# Point mutations in a minibinder against ribosomal protein bS16

The target was bacterial small ribosomal subunit protein bS16.

Target sequence: MAVKIRLQRFGKKKQPFYRIVVADSREPRDGKYIESVGWYNPLPEPMQIEIKEDRVIHWLKKGAIPTDTVKALLRRKGIWLKWSLMKQGKDEAFIQAEYEKWLQLQVNREKREKEKKERSRLRKKQKKESGSEQGEAPSQEG

Starting binder sequence: MTRKEIKEEIERLERAIKFLKKEMSSKLDPYFDMLNSGKLSIDEQKEVLKIMMPIAAYYQKRIIPLQKEVQELKGLLQ

A model of the two together, with the target as the first chain:
């Protein structure tokens, strides 16, 4: 019998909201659960992800299987990194050091994504302007 | 700021974050206990979550800027 960590839809039709729950895989997706370990609200900016890390780690140690969507949330919060290192037998000091490196990489990744989005916006603006005037570079479909 | 001053400010901010996280947990944990008791109807579970969400939002509004400041200061020490 498999225990899963999965999202459970809990909000209204126009206001999606998800609980993060530990449940028997044979239970319906929105049915009975063993433990509520957090929630995910995609609507606010920034989105709200609350996870009781110690409870998730406890269930992962007991063999619970997160769904792909839950795993993505765990990766975003750095919990999956810590779990992966725990499975390799690394101690807390090593795990904390790697987590700190990962945090700095998230800052750098955010900067690169903003720069990429800004370049895309400028290229799109440039394409529109060359469409009304003679451009020097060939336009690509946006 | 000197490197010593940067390290001292990081420590101060980390203590504030730890305090806020502990306070948030003390307010939320009783509600998590209710959700996990097995004694609530689905409607009651919805009402408990409606109470928890603004509590979490209040603390996140205070914690997130401090966490960002800590990471920025740690970047200066690189």
């Amino acid at each position: 019998m498999a225990v899963k960590i999965r999202l459970q839809r809990f909000g209204k039709k126009k206001q999606p909201f998800y609980r993060i729950v530990v449940a028997d895989s044979r239970e319906p997706r929105d049915g009975k659960y063993i433990e509520s370990v957090g929630w995910y609200n995609p609507l606010p900016e920034p989105m709200q992800i609350e996870i009781k890390e110690d409870r998730v780690i406890h269930w992962l140690k007991k063999g619970a299987i997160p769904t792909d969507t839950v795993k993505a949330l765990l990766r975003r919060k750095g919990i999956w990194l810590k779990w992966s290192l725990m499975k390799q037998g690394k101690d807390e000091a090593f795990i904390q050091a790697e987590y700190e490196k990962w945090l700095q990489l998230q800052v750098n990744r955010e900067k690169r994504e903003k720069e990429k989005k800004e370049r895309s916006r400028l290229r799109k603006k440039q394409k529109k302007e060359s469409g009304s005037e003679q451009g020097e570079a060939p336009s690509q479909e946006g | 700021m000197t490197r010593k001053e940067i390290k001292e400010e990081i420590e101060r901010l980390e203590r504030a974050i730890k305090f806020l996280k502990k306070e948030m947990s003390s307010k939320l944990d009783p509600y998590f206990d209710m959700l996990n008791s097995g004694k609530l109807s689905i409607d009651e579970q919805k009402e408990v979550l409606k109470i928890m969400m603004p509590i979490a939002a209040y603390y996140q509004k205070r914690i997130i800027p401090l966490q960002k400041e800590v990471q920025e200061l740690k970047g200066l020490l690189q």

Every structure and binding change here came from a computer model's assessment of predicted interfaces, not from measurement.

## K68R

Replacing K68 with arginine in the binder's second helix gave a predicted gain over the starting design. The lysine had no stable partner, whereas the arginine formed a salt bridge with target E110, probably helped by its longer reach. Binder E72 also settled against target K111. This variant became the running best.

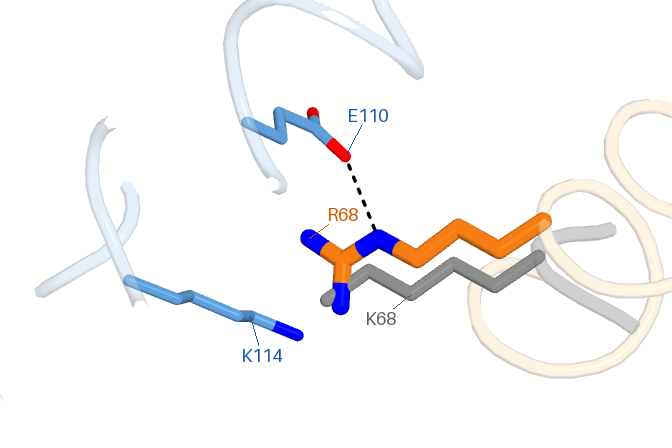
K68R beside target E110 and K114, with the old side chain in gray, the new one in orange and target residues in blue. Only one of the repeated predictions is pictured each time, with dashes for its possible hydrogen bonds; the description keeps to bonds found in a majority of the models.

## I42R

I42R, early in the second helix, was computed to be favorable and was carried forward. Like the isoleucine, the arginine lay against target F10, but it added a hydrogen bond to the backbone of target R9. That bond may have outweighed both the nearby positive charge of target R19 and the loss of the contact between binder E72 and target K111.

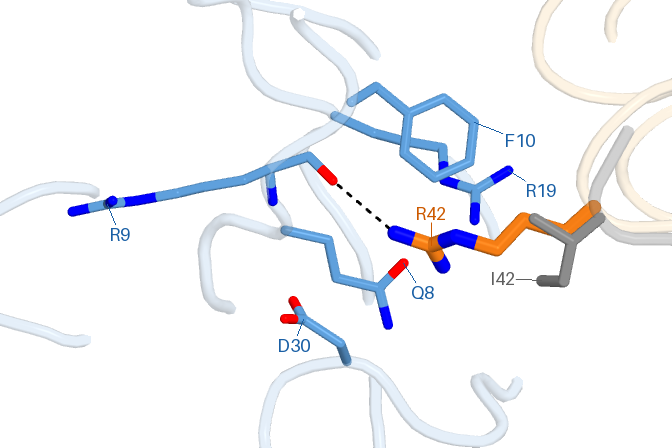
I42R with target R9, F10 and R19.

## N36D

In the first helix, N36D produced a large predicted loss. The asparagine had rested against target E35 and hydrogen-bonded to the backbone of target S36; with aspartate, the binder could not be placed reliably. Aspartate lacks the amide's hydrogen-bond donor and would put a negative charge beside E35, and either could account for the result.

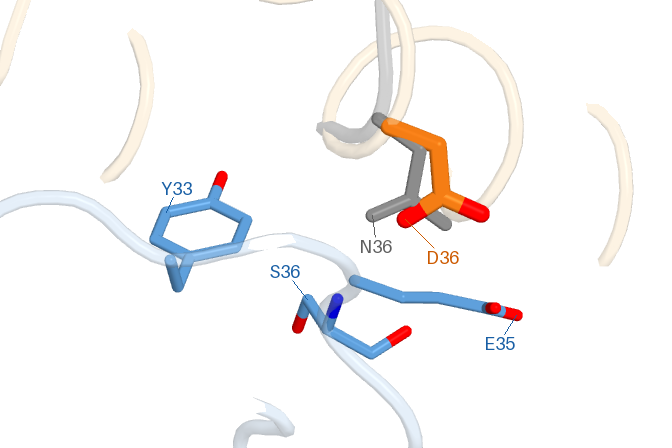
N36D overlaid on the earlier design's pose, near target Y33, E35 and S36.

## M53R

The second-helix mutation M53R was computed to be strongly unfavorable. Methionine had contacted target F17, W39 and N41, with a backbone hydrogen bond to Q48. Arginine instead lay against target Q15 and bonded to its backbone, and the binder shifted.

In the new pose, binder K21 paired with target E50 and binder M24 met target W39 and E50. However, binder D29 lost target K52, and binder F32 left target V37 and G38. A charged group seemed a poor match for the aromatic surface that methionine had covered.

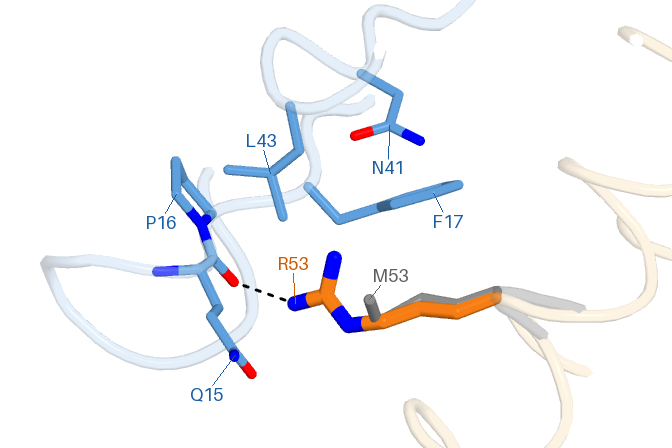
M53R near target Q15, F17 and N41, with the old binder overlaid on the new pose.

## L28D

A large predicted loss followed L28D in the first helix. The leucine had only grazed target W39, yet the variant had no dependable binding pose. So light a contact did not explain the result, although aspartate may have disturbed the binder's own helix.

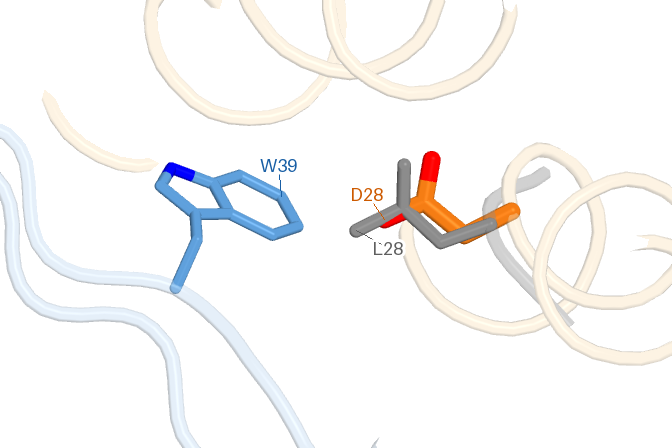
L28D and target W39, with the variant placed on the earlier design's pose.

## D29E

Lengthening the neighboring acid with D29E was computed to be unfavorable. Both side chains formed a salt bridge with target K52, so the contacts offered no clear reason. The running best kept D29.

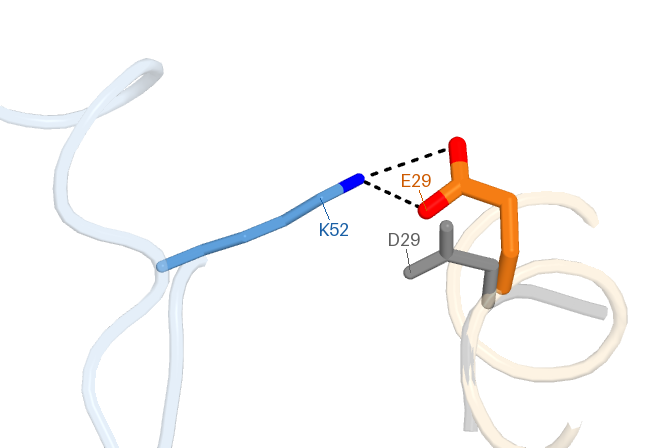
D29E next to target K52.

## F32Q

F32Q, also in the first helix, led to a large predicted loss. The phenyl ring had lain across target strand residues V37, G38 and W39 and touched K52, while the glutamine variant yielded no trustworthy pose. Glycine leaves the strand's backbone exposed, and a flexible polar side chain probably covered that surface poorly.

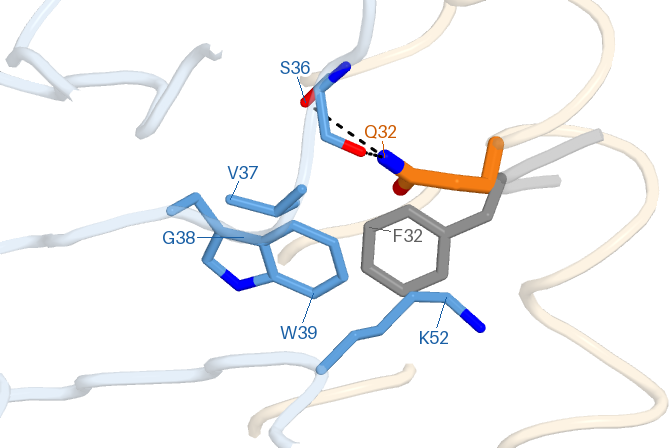
F32Q with target S36 through W39 and K52.

## F32W

Tryptophan at the same position, F32W, brought a predicted gain and joined the running best. It met the same target residues, V37, G38, W39 and K52, perhaps covering them more fully with its broader ring. The gain came even though binder D29 lost its salt bridge to target K52, binder L35 its contact with target S36, and binder M53 its backbone hydrogen bond to target Q48.

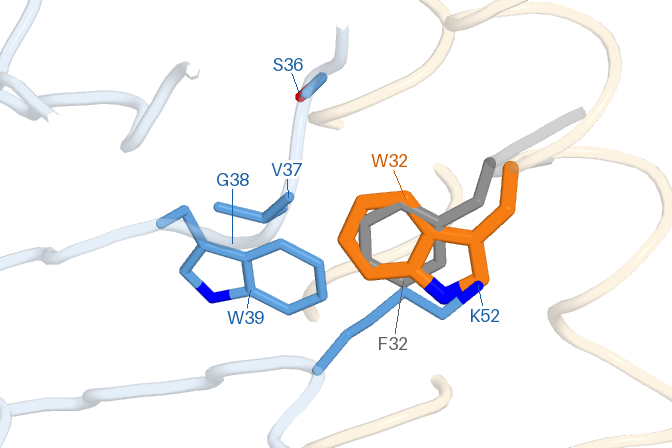
F32W beside target V37, G38, W39 and K52.

## A56K

A56K, in the second helix, was computed to be highly unfavorable. Alanine's methyl group had sat against target W39, and with lysine no convincing complex emerged. The site likely had too little room for a long side chain, especially a charged one.

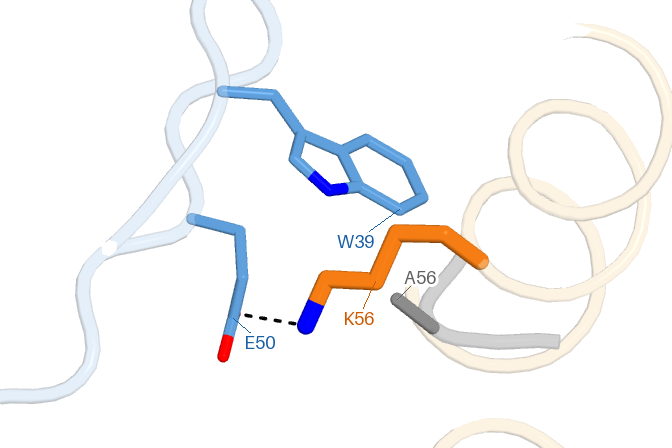
A56K with target W39 and E50.

## W32L

Changing the binder's new tryptophan to leucine, W32L, caused a large predicted loss. In place of the ring's contacts with target V37, G38, W39 and K52, there was no reliable pose. Hydrophobicity alone appeared insufficient here, which pointed to a need for a flat aromatic face.

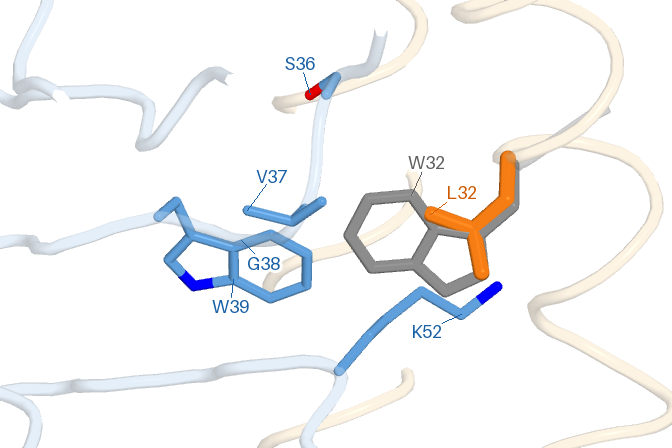
W32L superimposed on the earlier design's pose, with target S36 through W39 and K52.

## L35F

The first-helix mutation L35F was computed to be very unfavorable. Leucine had made a backbone hydrogen bond to target Y33, whereas the variant's placement was uncertain. A backbone bond does not require leucine, so the cause was unclear; the bulkier ring may have prevented a close approach.

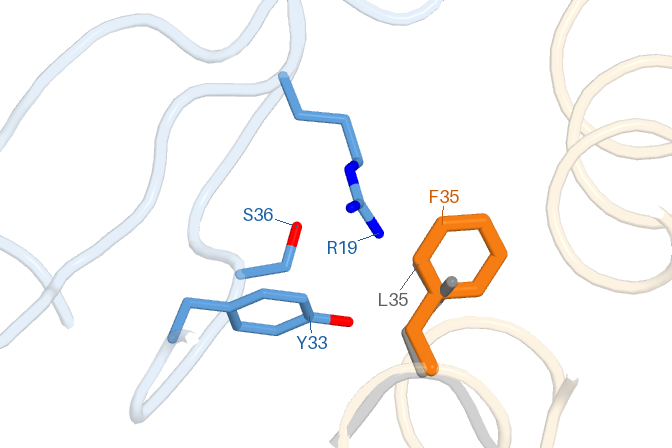
L35F near target R19, Y33 and S36.

## Q45M

With Q45M in the second helix, the predicted loss was large. Methionine preserved glutamine's contacts with target F10 and Y33 but not its hydrogen bond to target R19. Binder R42 also no longer sat near the like charge of R19, which did not rescue the variant. Because the two side chains are similar in size, the polar amide was probably what mattered.

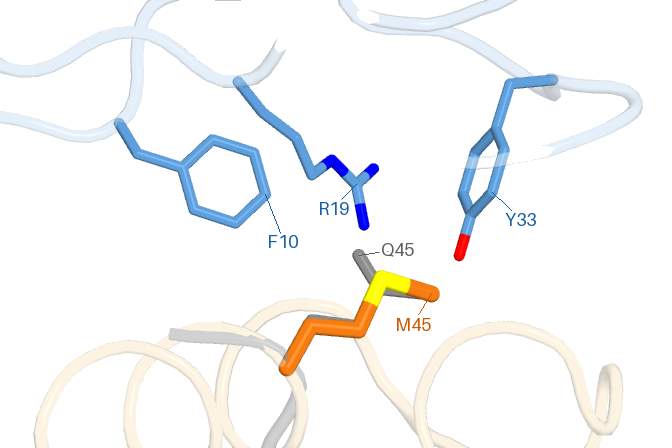
Q45M with target F10, R19 and Y33.

## L49Y

One helical turn along, L49Y was computed to be favorable and was kept. Leucine had touched target F10 and W39. Tyrosine retained those, extended to target F17 and R19, and hydrogen-bonded to target S36. A ring with a polar tip seemed well suited to this aromatic patch and its polar edge.

Elsewhere, binder Q45 gained a hydrogen bond to target Y33, and binder Q60 settled against target E50. Binder M53 recovered its backbone bond to target Q48 while losing touch with target N41.

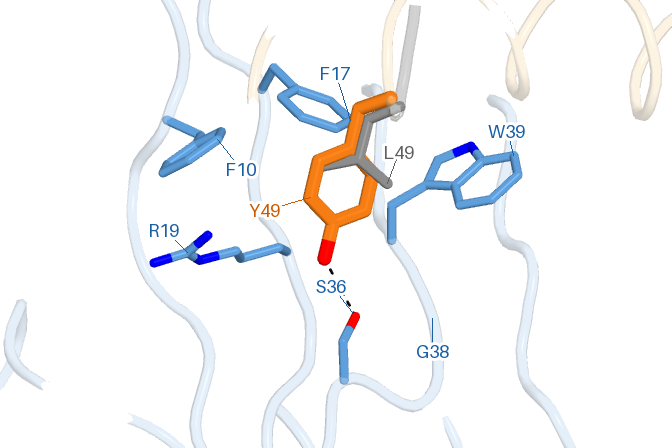
L49Y among target F10, F17, R19, S36 and W39.

## K46T

K46T, in the second helix, was computed to be about neutral, so K46 stayed. Both lysine and threonine leaned on target F10, suggesting that the charge contributed little. Binder R42 regained a hydrogen bond to the backbone of target R9, without a clear benefit.

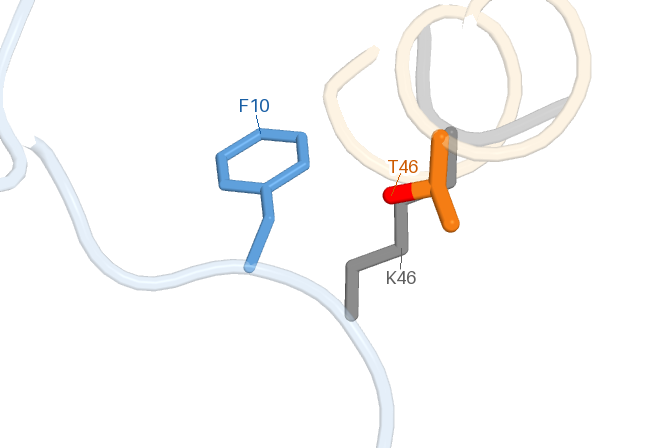
K46T beside target F10.

## K74I

Near the binder's C-terminus, K74I gave a predicted loss. Lysine had formed a salt bridge with target E100, while isoleucine only brushed target Q104. Binder Q71 also lost its hydrogen bond to E100, binder E14 ended up near that same acid, and binder Q60 no longer rested against target E50. Removing the positive partner of E100 was the likeliest cause.

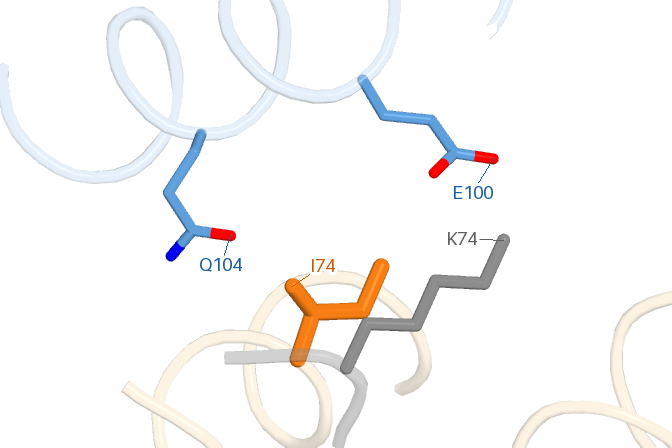
K74I with target E100 and Q104.

## R68Y

Predicted binding was essentially unchanged by R68Y, and the running best retained arginine. Tyrosine gave up the salt bridge to target E110 but lay along L103, V107 and E110 on the target helix. Meanwhile, binder Q71 lost its contacts with target E100 and V107, binder Q60 lost its packing against target E50, and binder E14 approached the like-charged E100. The added nonpolar contact may have roughly offset these costs.

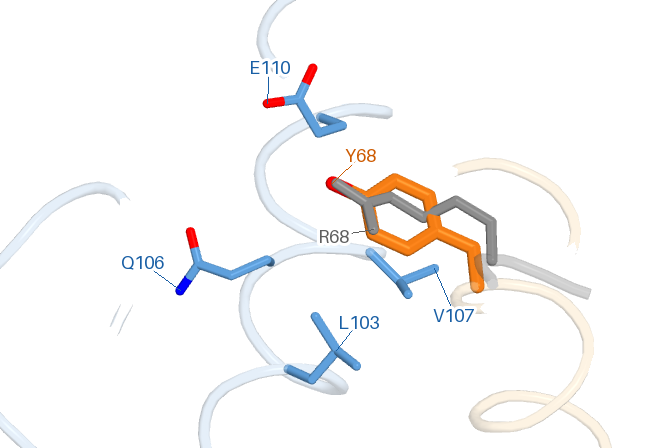
R68Y alongside target L103, V107 and E110.

## Q45W

Q45W was computed to be strongly unfavorable. Tryptophan pressed against target F10, R19 and Y33 but lacked glutamine's hydrogen bonds to R19 and Y33, and binder Y49 lost contact with F10. As with methionine, packing apparently could not replace hydrogen bonding at this position.

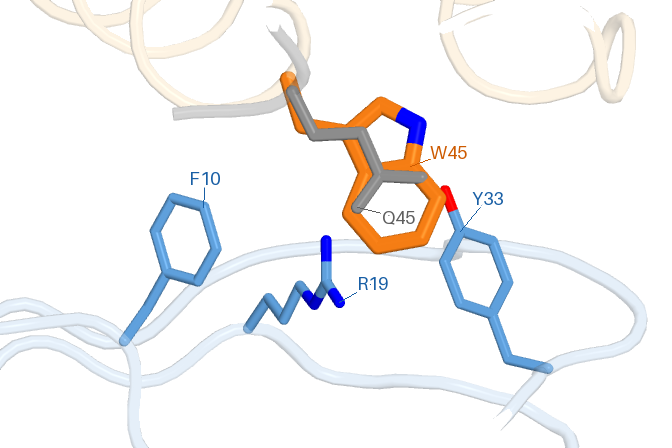
Q45W among target F10, R19 and Y33.

## W32Y

W32Y came out about neutral in the prediction, leaving W32 in place. Tyrosine kept the contacts with target S36, V37, G38 and K52, though not W39. Its tolerance supported the idea that this site needed an aromatic ring.

Changes elsewhere were mixed. Binder D29 and L35 regained target K52 and S36, respectively, while binder Q45 and Q60 lost packing against target Y33 and E50. Binder E14 also came near target E100.

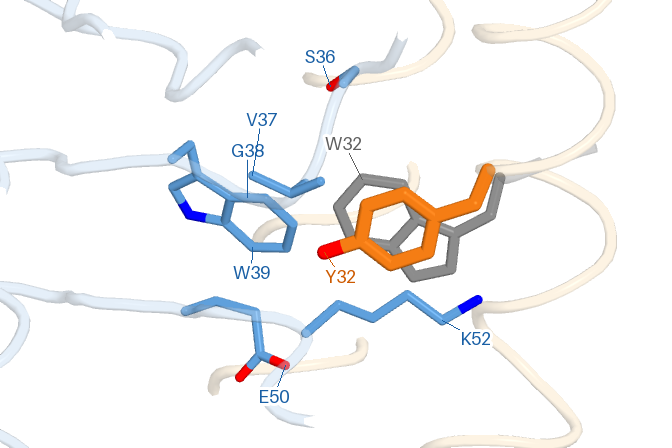
W32Y with target S36 through W39, E50 and K52.

## A56F

A56F resulted in a predicted loss and was not kept. Phenylalanine retained alanine's contacts with target W39 and E50 and added Q48. However, binder M53 lost its backbone hydrogen bond to Q48, and binder Q60 lost both its hydrogen bond and its packing with E50. The ring probably crowded its neighbors, consistent with the limited room suggested by lysine.

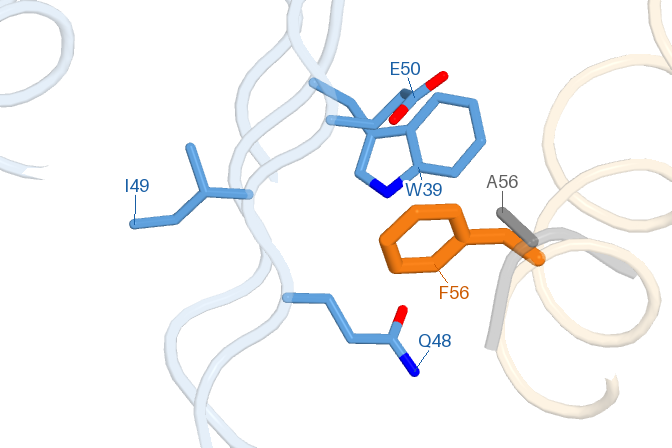
A56F near target W39, Q48 and E50.

## The overall best design and what bS16 wanted

The best design carried K68R, I42R, F32W and L49Y. Together they gave a large predicted gain over the start, with a confidently modelled interface.

Final binder sequence: MTRKEIKEEIERLERAIKFLKKEMSSKLDPYWDMLNSGKLSRDEQKEVYKIMMPIAAYYQKRIIPLQREVQELKGLLQ

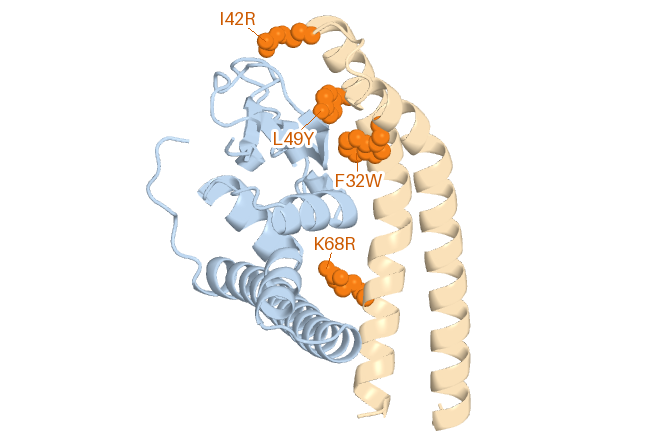
The final complex, with the target in pale blue, the binder in pale orange and the side chains that differ from the start as orange spheres.

The predictions favored aromatic and nonpolar side chains over the target's strand surface and neighboring loops. Binder position 32 needed a ring over target V37 and G38, with tryptophan and tyrosine about equal. Tyrosine at binder 49 spanned target F10, F17, R19 and W39 while bonding to S36. Binder M52, M53 and the small A56 completed the packing around W39.

Beside this core, the predictions favored neutral amides: binder N36 for the backbone of target S36, and binder Q45 for target R19 and Y33. Arginine was preferred to isoleucine at binder 42, next to target F10. Along the target helix, they favored lysine at binder 74 opposite E100, and either arginine or tyrosine at binder 68 to reach E110. Binder 46 accepted lysine or threonine.

The binder changes to avoid, by these predictions, were removing the ring at 32, introducing aspartate at 28 or 36 or arginine at 53, enlarging 29, 35 or 56, and trading the polar interactions at 45 or 74 for hydrophobic side chains.